Antibody side chains at the surface of a thioesterase domain-containing protein

The surface covered by this antibody Fv consisted mostly of β-strands and their adjoining loops, with hydrophobic and charged side chains lying close together. It belonged to the target, a thioesterase domain-containing protein from Pseudomonadota.

Target sequence: MKADEINQFLKQAFSGGQPPVVEAADGQTARCRIAYHPHQIRPGGTLSGPTMMALADTAAYALVLSAIGFQPLAVTTNLSIHFMRKPKPKDLIADVRMMKLGKSLAVMDVAIHSDGEEDLVAHSVVTYSIPPQSHGEQTGAA

Starting Fv: VH: QVQLVQSGAEVKKPGASVKVSCKASGYTFEGFYLHWVRQAPGQGLEWMGYIRSEYGVTKYNEKFRGKATMTSDTSASTAYMELSSLRSDDTAVYYCARDEEGELSLAYWGQGTTVTVSS VL: DIVMTQSPSTLSASVGDRVTITCKASQDILDVLAWYQQKPGKAPKLLISDADDLQSGVPSRFSGSGSGTEFTLTISSLQPDDFATYFCQQLFNMQGTFGQGTKLEIK

A model of the two together, with the target as the first chain:
């Protein structure tokens, strides 16, 4: 799937405000952005850990979709995150790289930084299970 | 060509430390996980941990936490593993290894570094 | 932690034999398992990834199978070059745990 298609799907699926925006996705890498909003972010310009975890998860899922196409039954099986630095009062950027794309598991490396900053705010490894083709049920049936 | 070239054999006394190097070439060093694997004489392979130099992120097998310290120098495309407070049961061959692109399996291996700890 | 158990520990066989080596995981690891061959004094060589994906340059007499908790490496007709030690490795949780090894010896 292309970035525009992924964004359209995320908007329909995401019921809790604005999803992260996919800026690029080519099946090997992806870039996602979550806009800085002072009224939605902790006072003093600090973004929350839960926000960064959600960004990592959504960005990884976007890369899965760009690599294998529409797969609403792919699910997160593990997310580990290391919080390294306090974010600046700027947008958060997630740069995602496909480390493994197997038959059953995708493993992605997610680097989170404040827009325009080289130093990481967080690093995450996110794993997604991919449904087996033999089940066929529910996958893409819509 | 991906190549991992390790430092030479070391003989140490108990209580000393040793630093093994692994120089990488033929790929973008910071873009991959580099793993360390131990093999004691006549024994199997034992995963020690990995380092990703781009972010300075490490993960250790808990057995080796406090014993092993993994570092890297991105400008020299070199990873290091330091073993502290050496004991005779630290005698082993130590390998560095890199995953395959798009896979996690260890496709590329250094030649190994023999560390011998003797009284 | 995920524990990998290989069987047998030692296997004696003759050139031309079909052999099977088993690896069991302490939990479901999907198909995320690799097989390695190691000869004395040499680094391990990757044979198979994701349980059944044969690596480039590996002879077709090698094959792998399994998913979940039980996996096998099969050599369909042993050659002299195949006498070595074989290791499985799980990669499901990024910890890279190895089995204890199976030494394949000439009978």
């Amino acid at each position: 799937m292309k970035a525009d298609e992924i964004n359209q799907f995320l908007k329909q699926a995401f019921s809790g405000g604005q999803p992260p925006v996919v800026e690029a996705a080519d099946g090997q890498t992806a870039r996602c952005r979550i806009a800085y909003h002072p009224h939605q972010i902790r006072p003093g310009g600090t973004l929350s850990g839960p926000t960064m975890m959600a960004l990592a998860d959504t960005a990884a899922y976007a890369l899965v979709l760009s690599a294998i196409g529409f797969q609403p039954l792919a699910v997160t099986t593990n997310l580990s995150i290391h919080f390294m630095r306090k974010p600046k009062p700027k947008d958060l950027i997630a740069d995602v790289r496909m480390m493994k794309l197997g038959k059953s598991l995708a493993v992605m490396d997610v680097a989170i930084h404040s827009d325009g900053e080289e130093d990481l705010v967080a690093h995450s490894v996110v794993t997604y299970s991919i449904p087996p083709q033999s089940h066929g049920e529910q996958t893409g049936a819509a | 060509q991906v190549q991992l070239v390790q430092s030479g054999a070391e003989v140490k006394k108990p209580g000393a430390s040793v630093k093994v190097s692994c120089k990488a070439s033929g790929y973008t060093f910071e873009g991959f996980y580099l793993h360390w694997v131990r093999q004691a004489p006549g024994q199997g392979l034992e995963w020690m941990g990995y380092i990703r130099s781009e972010y300075g992120v490490t993960k250790y097998n808990e057995k080796f936490r406090g014993k092993a310290t993994m570092t890297s120098d991105t400008s020299a495309s070199t990873a290091y593993m330091e073993l502290s407070s050496l004991r005779s049961d630290d005698t082993a061959v130590y390998y560095c290894a890199r995953d395959e692109e798009g896979e996690l399996s260890l496709a590329y291996w250094g030649q190994g570094t023999t560390v011998t700890v003797s009284s | 932690d995920i524990v990998m158990t290989q069987s047998p520990s030692t296997l004696s066989a003759s050139v031309g034999d079909r052999v099977t080596i088993t690896c069991k995981a302490s939990q479901d690891i999907l198909d995320v398992l690799a097989w390695y061959q190691q000869k004395p004094g040499k680094a391990p060589k990757l044979l198979i990834s994701d349980a059944d994906d044969l690596q480039s340059g590996v002879p077709s007499r090698f094959s792998g199978s399994g998913s979940g908790t039980e996996f096998t490496l099969t050599i369909s007709s042993l050659q002299p070059d195949d006498f070595a030690t074989y290791f499985c490795q799980q990669l499901f949780n990024m910890q890279g745990t190895f089995g204890q090894g199976t030494k394949l010896e000439i009978k």

All structures and outcomes here were computed, and none was measured. Numbering runs sequentially along each chain. Antibody residues are marked heavy or light, and each mutant was built on and compared with the reference, the best design up to that point.

1. After heavy p.Glu103Tyr/p.Leu104Pro and light p.Leu30Trp/p.Asp50His, predicted binding deteriorated sharply. In the reference, heavy Glu103 and light Asp50 formed salt bridges with target Lys100, heavy Leu104 lay against that lysine, and light Leu30 rested on target Ser104 and Leu105. The mutant could not be placed reliably. Stripping the lysine of its acidic partners was a plausible cause, although no swap was isolated.

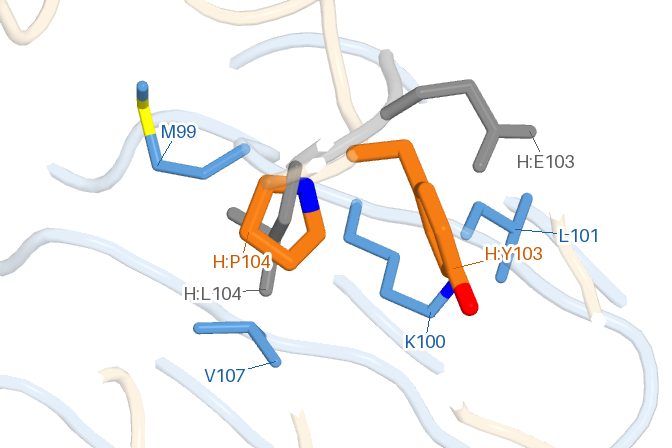
Heavy p.Glu103Tyr/p.Leu104Pro laid onto the reference pose, with old side chains gray, new ones orange, and target Met99, Lys100, Leu101 and Val107 blue. In every panel, a dashed line is a polar contact in that particular model; a bond that most other predictions lack is treated as absent in the text.

2. For the mutant with heavy p.Arg52Ser/p.Tyr55Thr and light p.Asp31Gln/p.Val32Tyr, binding was predicted to weaken greatly. Heavy Arg52 had paired with target Asp109, and light Asp31 with target Lys103, while heavy Tyr55 and light Val32 supplied packing. No trustworthy complex emerged, so lost contacts could not be distinguished from crowding by the new tyrosine.

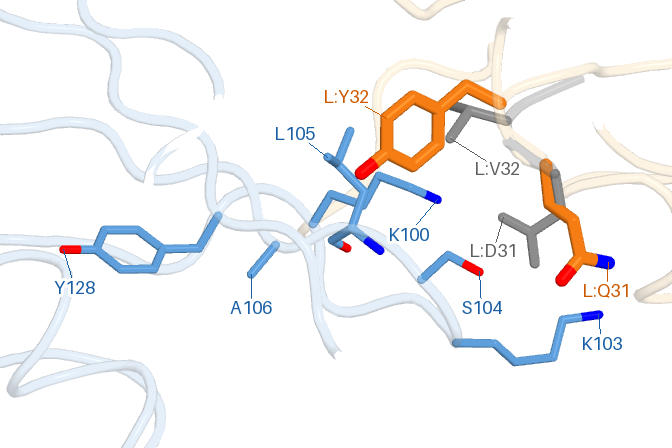
Light p.Asp31Gln/p.Val32Tyr laid onto the reference pose near target Lys100, Lys103, Ser104 and Leu105.

3. Under heavy p.Glu30Ala/p.Arg52Leu and light p.Ile29Val/p.Leu30Phe, modelled affinity hardly moved, and the reference stayed. Leucine at heavy 52 gave up the salt bridge to target Asp109 but also removed a positive charge beside target Arg97, perhaps an even trade. Light Phe30 kept contact with target Leu105 but not Ser104, and the other swapped positions had no stable contact before or after. Elsewhere, heavy Leu104 reached target Val107, while light Asp31 lost its salt bridge.

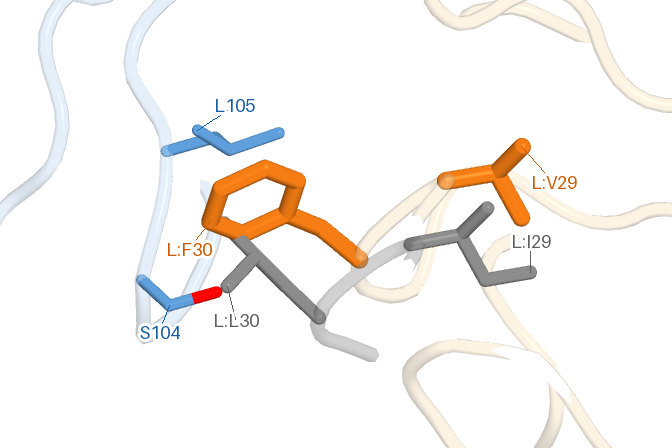
Light p.Ile29Val/p.Leu30Phe with target Ser104 and Leu105.

4. Computed binding after heavy p.Tyr55Asn deteriorated severely. This CDR-H2 tyrosine had lain against target Ala111, Leu120 and His123, and without it the antibody had no dependable placement. A short, polar amide probably could not cover the patch that the broad ring had occupied.

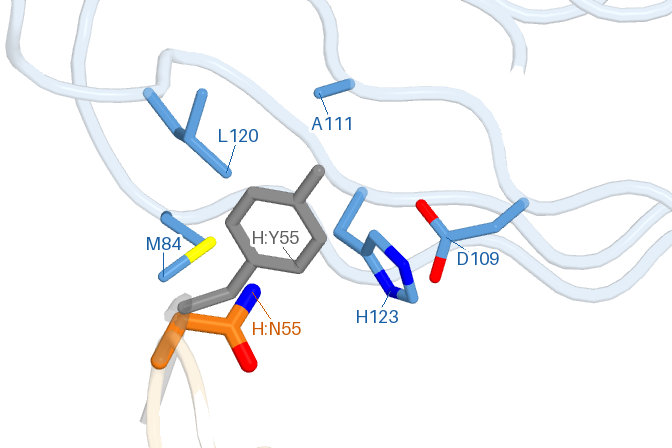
Heavy p.Tyr55Asn with target Met84, Asp109, Ala111, Leu120 and His123.

5. For heavy p.Glu103Phe, binding was expected to be far weaker. The CDR-H3 glutamate had combined a salt bridge to target Lys100 with a main-chain hydrogen bond to target Met99. The mutant's pose was uncertain, but phenylalanine cannot replace the negative charge, which suggested that the charge mattered.

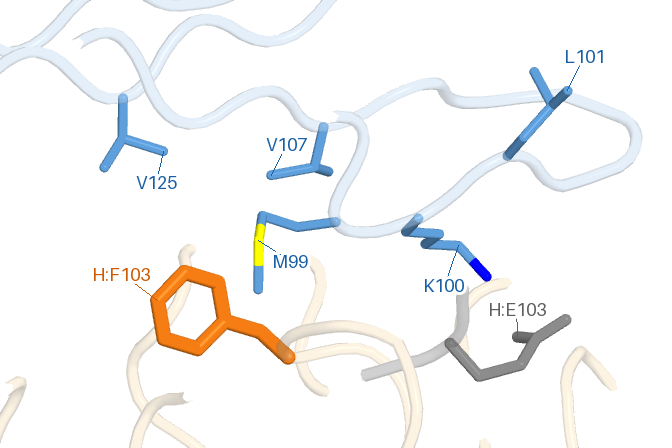
Heavy p.Glu103Phe laid onto the reference pose near target Met99, Lys100, Leu101, Val107 and Val125.

6. Under heavy p.Asp99Pro, predicted affinity moved steeply upward, and this mutant became the reference. The CDR-H3 aspartate had only grazed target Met99, and proline made no lasting contact. However, heavy Tyr33 and Tyr55 gained packing against target Asp109, and light Met94 against target Met99. The benefit therefore seemed indirect: proline restricts the backbone and may have favored a better-fitting loop shape, though removing the charge could also have helped.

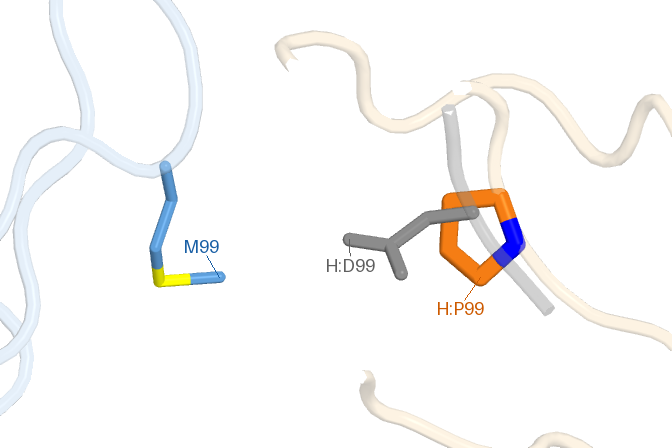
Heavy p.Asp99Pro with target Met99.

7. Modelled binding after light p.Leu30Phe improved, and the swap was carried forward. In CDR-L1, leucine had met target Ser104 and Leu105, whereas phenylalanine spanned target Thr77, Leu105 and Ser129. The ring's wider reach apparently outweighed the loss of the salt bridge between light Asp31 and target Lys103. Mutant 3 had included this swap without a net gain, but among other swaps and on an earlier reference.

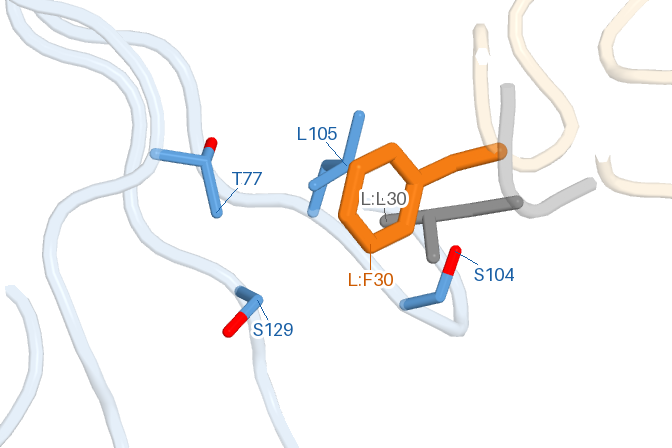
Light p.Leu30Phe with target Thr77, Ser104, Leu105 and Ser129.

8. For heavy p.Glu103Arg, binding was predicted to deteriorate. Arginine made a main-chain hydrogen bond to target Met99, but the salt bridge to target Lys100 was gone. Added packing by heavy Leu104 and a hydrogen bond from heavy Tyr33 to target His123 did not compensate. As in mutant 5, the lysine appeared to need an acidic partner here.

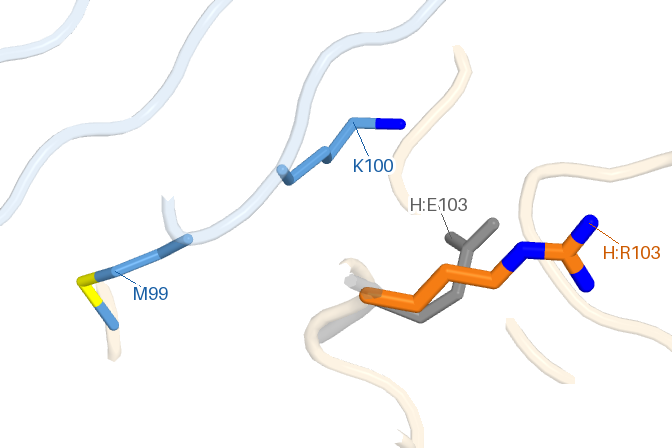
Heavy p.Glu103Arg with target Met99 and Lys100.

9. Under light p.Phe30Arg, computed affinity moved downward. Arginine lay along target Ser104 and Leu105 and hydrogen-bonded to target Ser129, but lacked the ring's packing against that serine and target Thr77. A flexible, charged side chain is costly to immobilize and shield from water, and the hydrogen bond probably did not repay that cost.

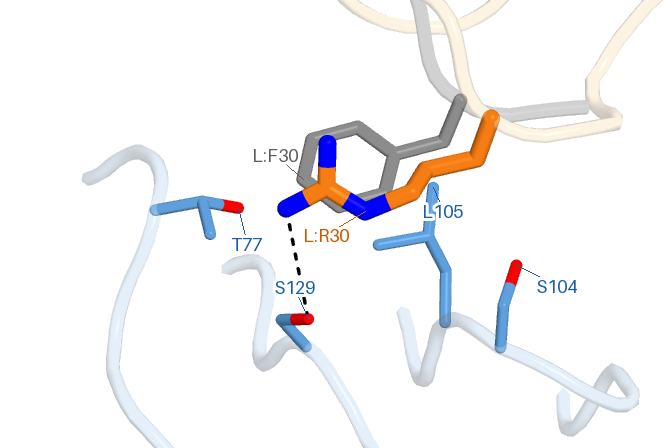
Light p.Phe30Arg with target Thr77, Ser104, Leu105 and Ser129.

10. After heavy p.Arg52Lys/p.Glu54Trp/p.Glu103Ala and light p.Met94Val, predicted binding deteriorated greatly. Heavy Lys52 preserved the pairing with target Asp109, but the salt bridges from heavy Glu54 to target Arg97 and from heavy Glu103 to target Lys100 vanished. Light Met94 had rested on target Met99, whereas the shorter valine merely brushed target Val107 and Val125. Any of these losses could have contributed.

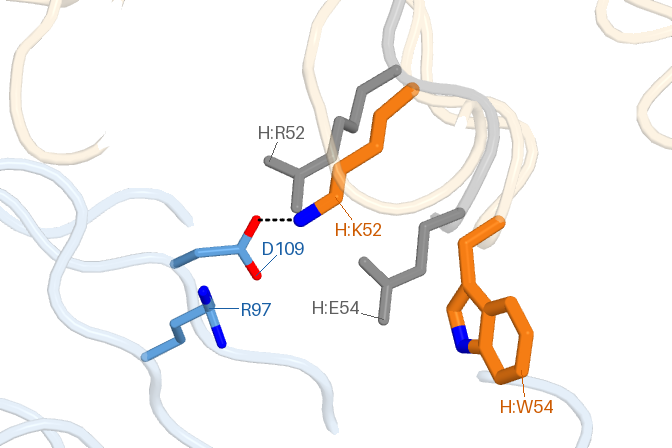
Heavy p.Arg52Lys/p.Glu54Trp with target Arg97 and Asp109.

11. For heavy p.Gly31Lys, binding was expected to persist essentially unchanged, and the reference was retained. The CDR-H1 glycine had no stable contact in that reference, and lysine brought a positive charge near target Arg97. Its flexibility may have kept the repulsion small.

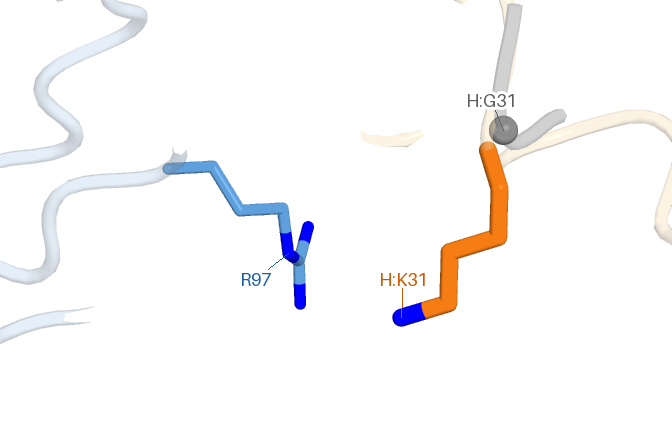
Heavy p.Gly31Lys with target Arg97.

12. Under light p.Ile29Val, modelled affinity did not move appreciably, and the swap was not kept. Neither residue engaged the target consistently, so trimming this CDR-L1 side chain presumably left the interface undisturbed.

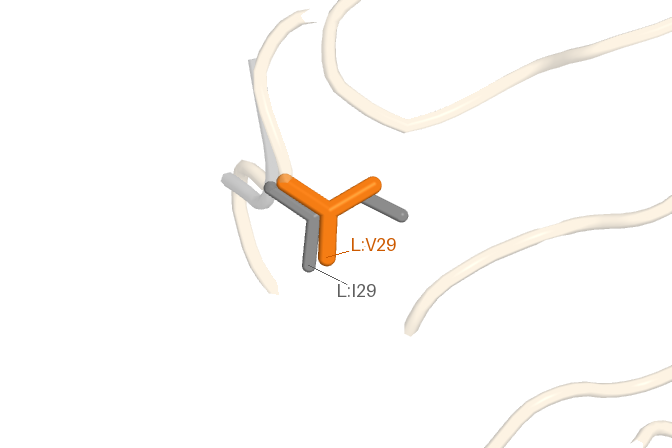
Light p.Ile29Val, with no target residue near enough to draw.

13. Computed binding after light p.Asp53His remained comparable, leaving the reference in place. The CDR-L2 aspartate had only skimmed target Lys103, and histidine held no contact. An acid that was merely near a lysine, without a salt bridge, seemed to contribute little.

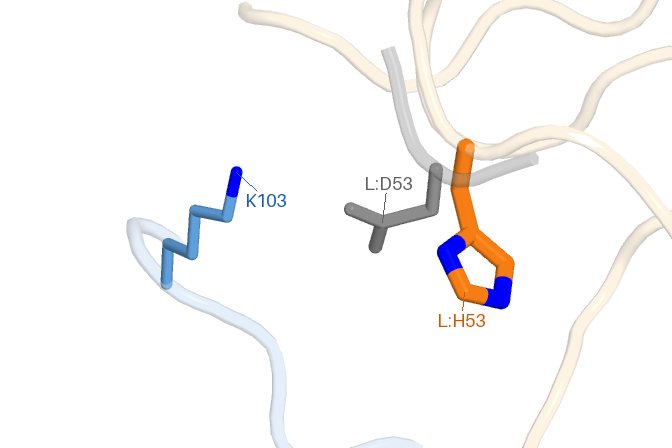
Light p.Asp53His with target Lys103.

14. For the mutant with heavy p.Gly31Lys/p.Arg52Leu/p.Leu106Phe and light p.Val32Met, binding was predicted to improve, making it the reference. The backbone of heavy Lys31 hydrogen-bonded to target Arg97. Heavy Leu52 shed both the like charge near that arginine and the salt bridge to target Asp109. Light Met32 reached target Lys100 as well as Leu105, where valine had held only the leucine, and heavy 106 still made no stable contact. Elsewhere, heavy Leu104 gained target Met99 and Val107, while heavy Glu54 lost its salt bridge and heavy Tyr55 some packing. Better nonpolar coverage may have helped, but no single swap could be credited.

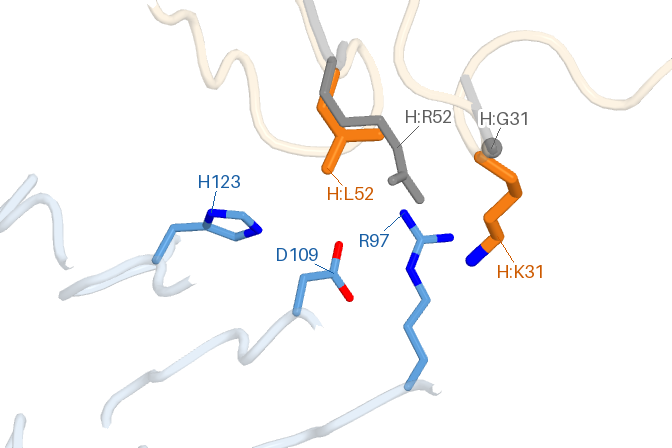
Heavy p.Gly31Lys/p.Arg52Leu with target Arg97, Asp109 and His123.

Mutant 14 was the best overall, with predicted binding far better than that of the start. It carried heavy p.Gly31Lys/p.Arg52Leu/p.Asp99Pro/p.Leu106Phe and light p.Leu30Phe/p.Val32Met.

Final Fv: VH: QVQLVQSGAEVKKPGASVKVSCKASGYTFEKFYLHWVRQAPGQGLEWMGYILSEYGVTKYNEKFRGKATMTSDTSASTAYMELSSLRSDDTAVYYCARPEEGELSFAYWGQGTTVTVSS VL: DIVMTQSPSTLSASVGDRVTITCKASQDIFDMLAWYQQKPGKAPKLLISDADDLQSGVPSRFSGSGSGTEFTLTISSLQPDDFATYFCQQLFNMQGTFGQGTKLEIK

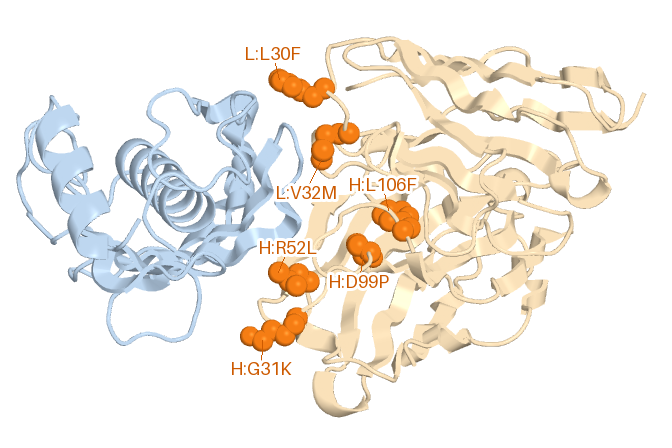
The whole final complex, with the target pale blue, the antibody pale orange, and side chains that differ from the start as orange spheres.

Against this target, the predictions favored acidic partners for its lysines alongside broad hydrophobic coverage. In the final model, heavy Glu103 and light Asp50 paired with target Lys100, and light Asp52 with target Lys103. Light Phe30, Met32 and Phe92 gathered around target Leu105, while heavy Tyr33, heavy Leu104 and light Met94 covered target Met99. Heavy Tyr55 lay on target Ala111 and Leu120, and heavy Val57 on target Met84 and His123.

The clearest predicted preferences came from single swaps: an acid at heavy 103, aromatic rings at heavy 55 and light 30, and proline at heavy 99, probably for loop shape. The salt bridge from heavy 52 appeared dispensable, at least when leucine replaced the arginine alongside other swaps. The predictions argued against removing the negative charge at heavy 103, shrinking heavy 55 to a small polar residue, or exchanging the ring at light 30 for arginine.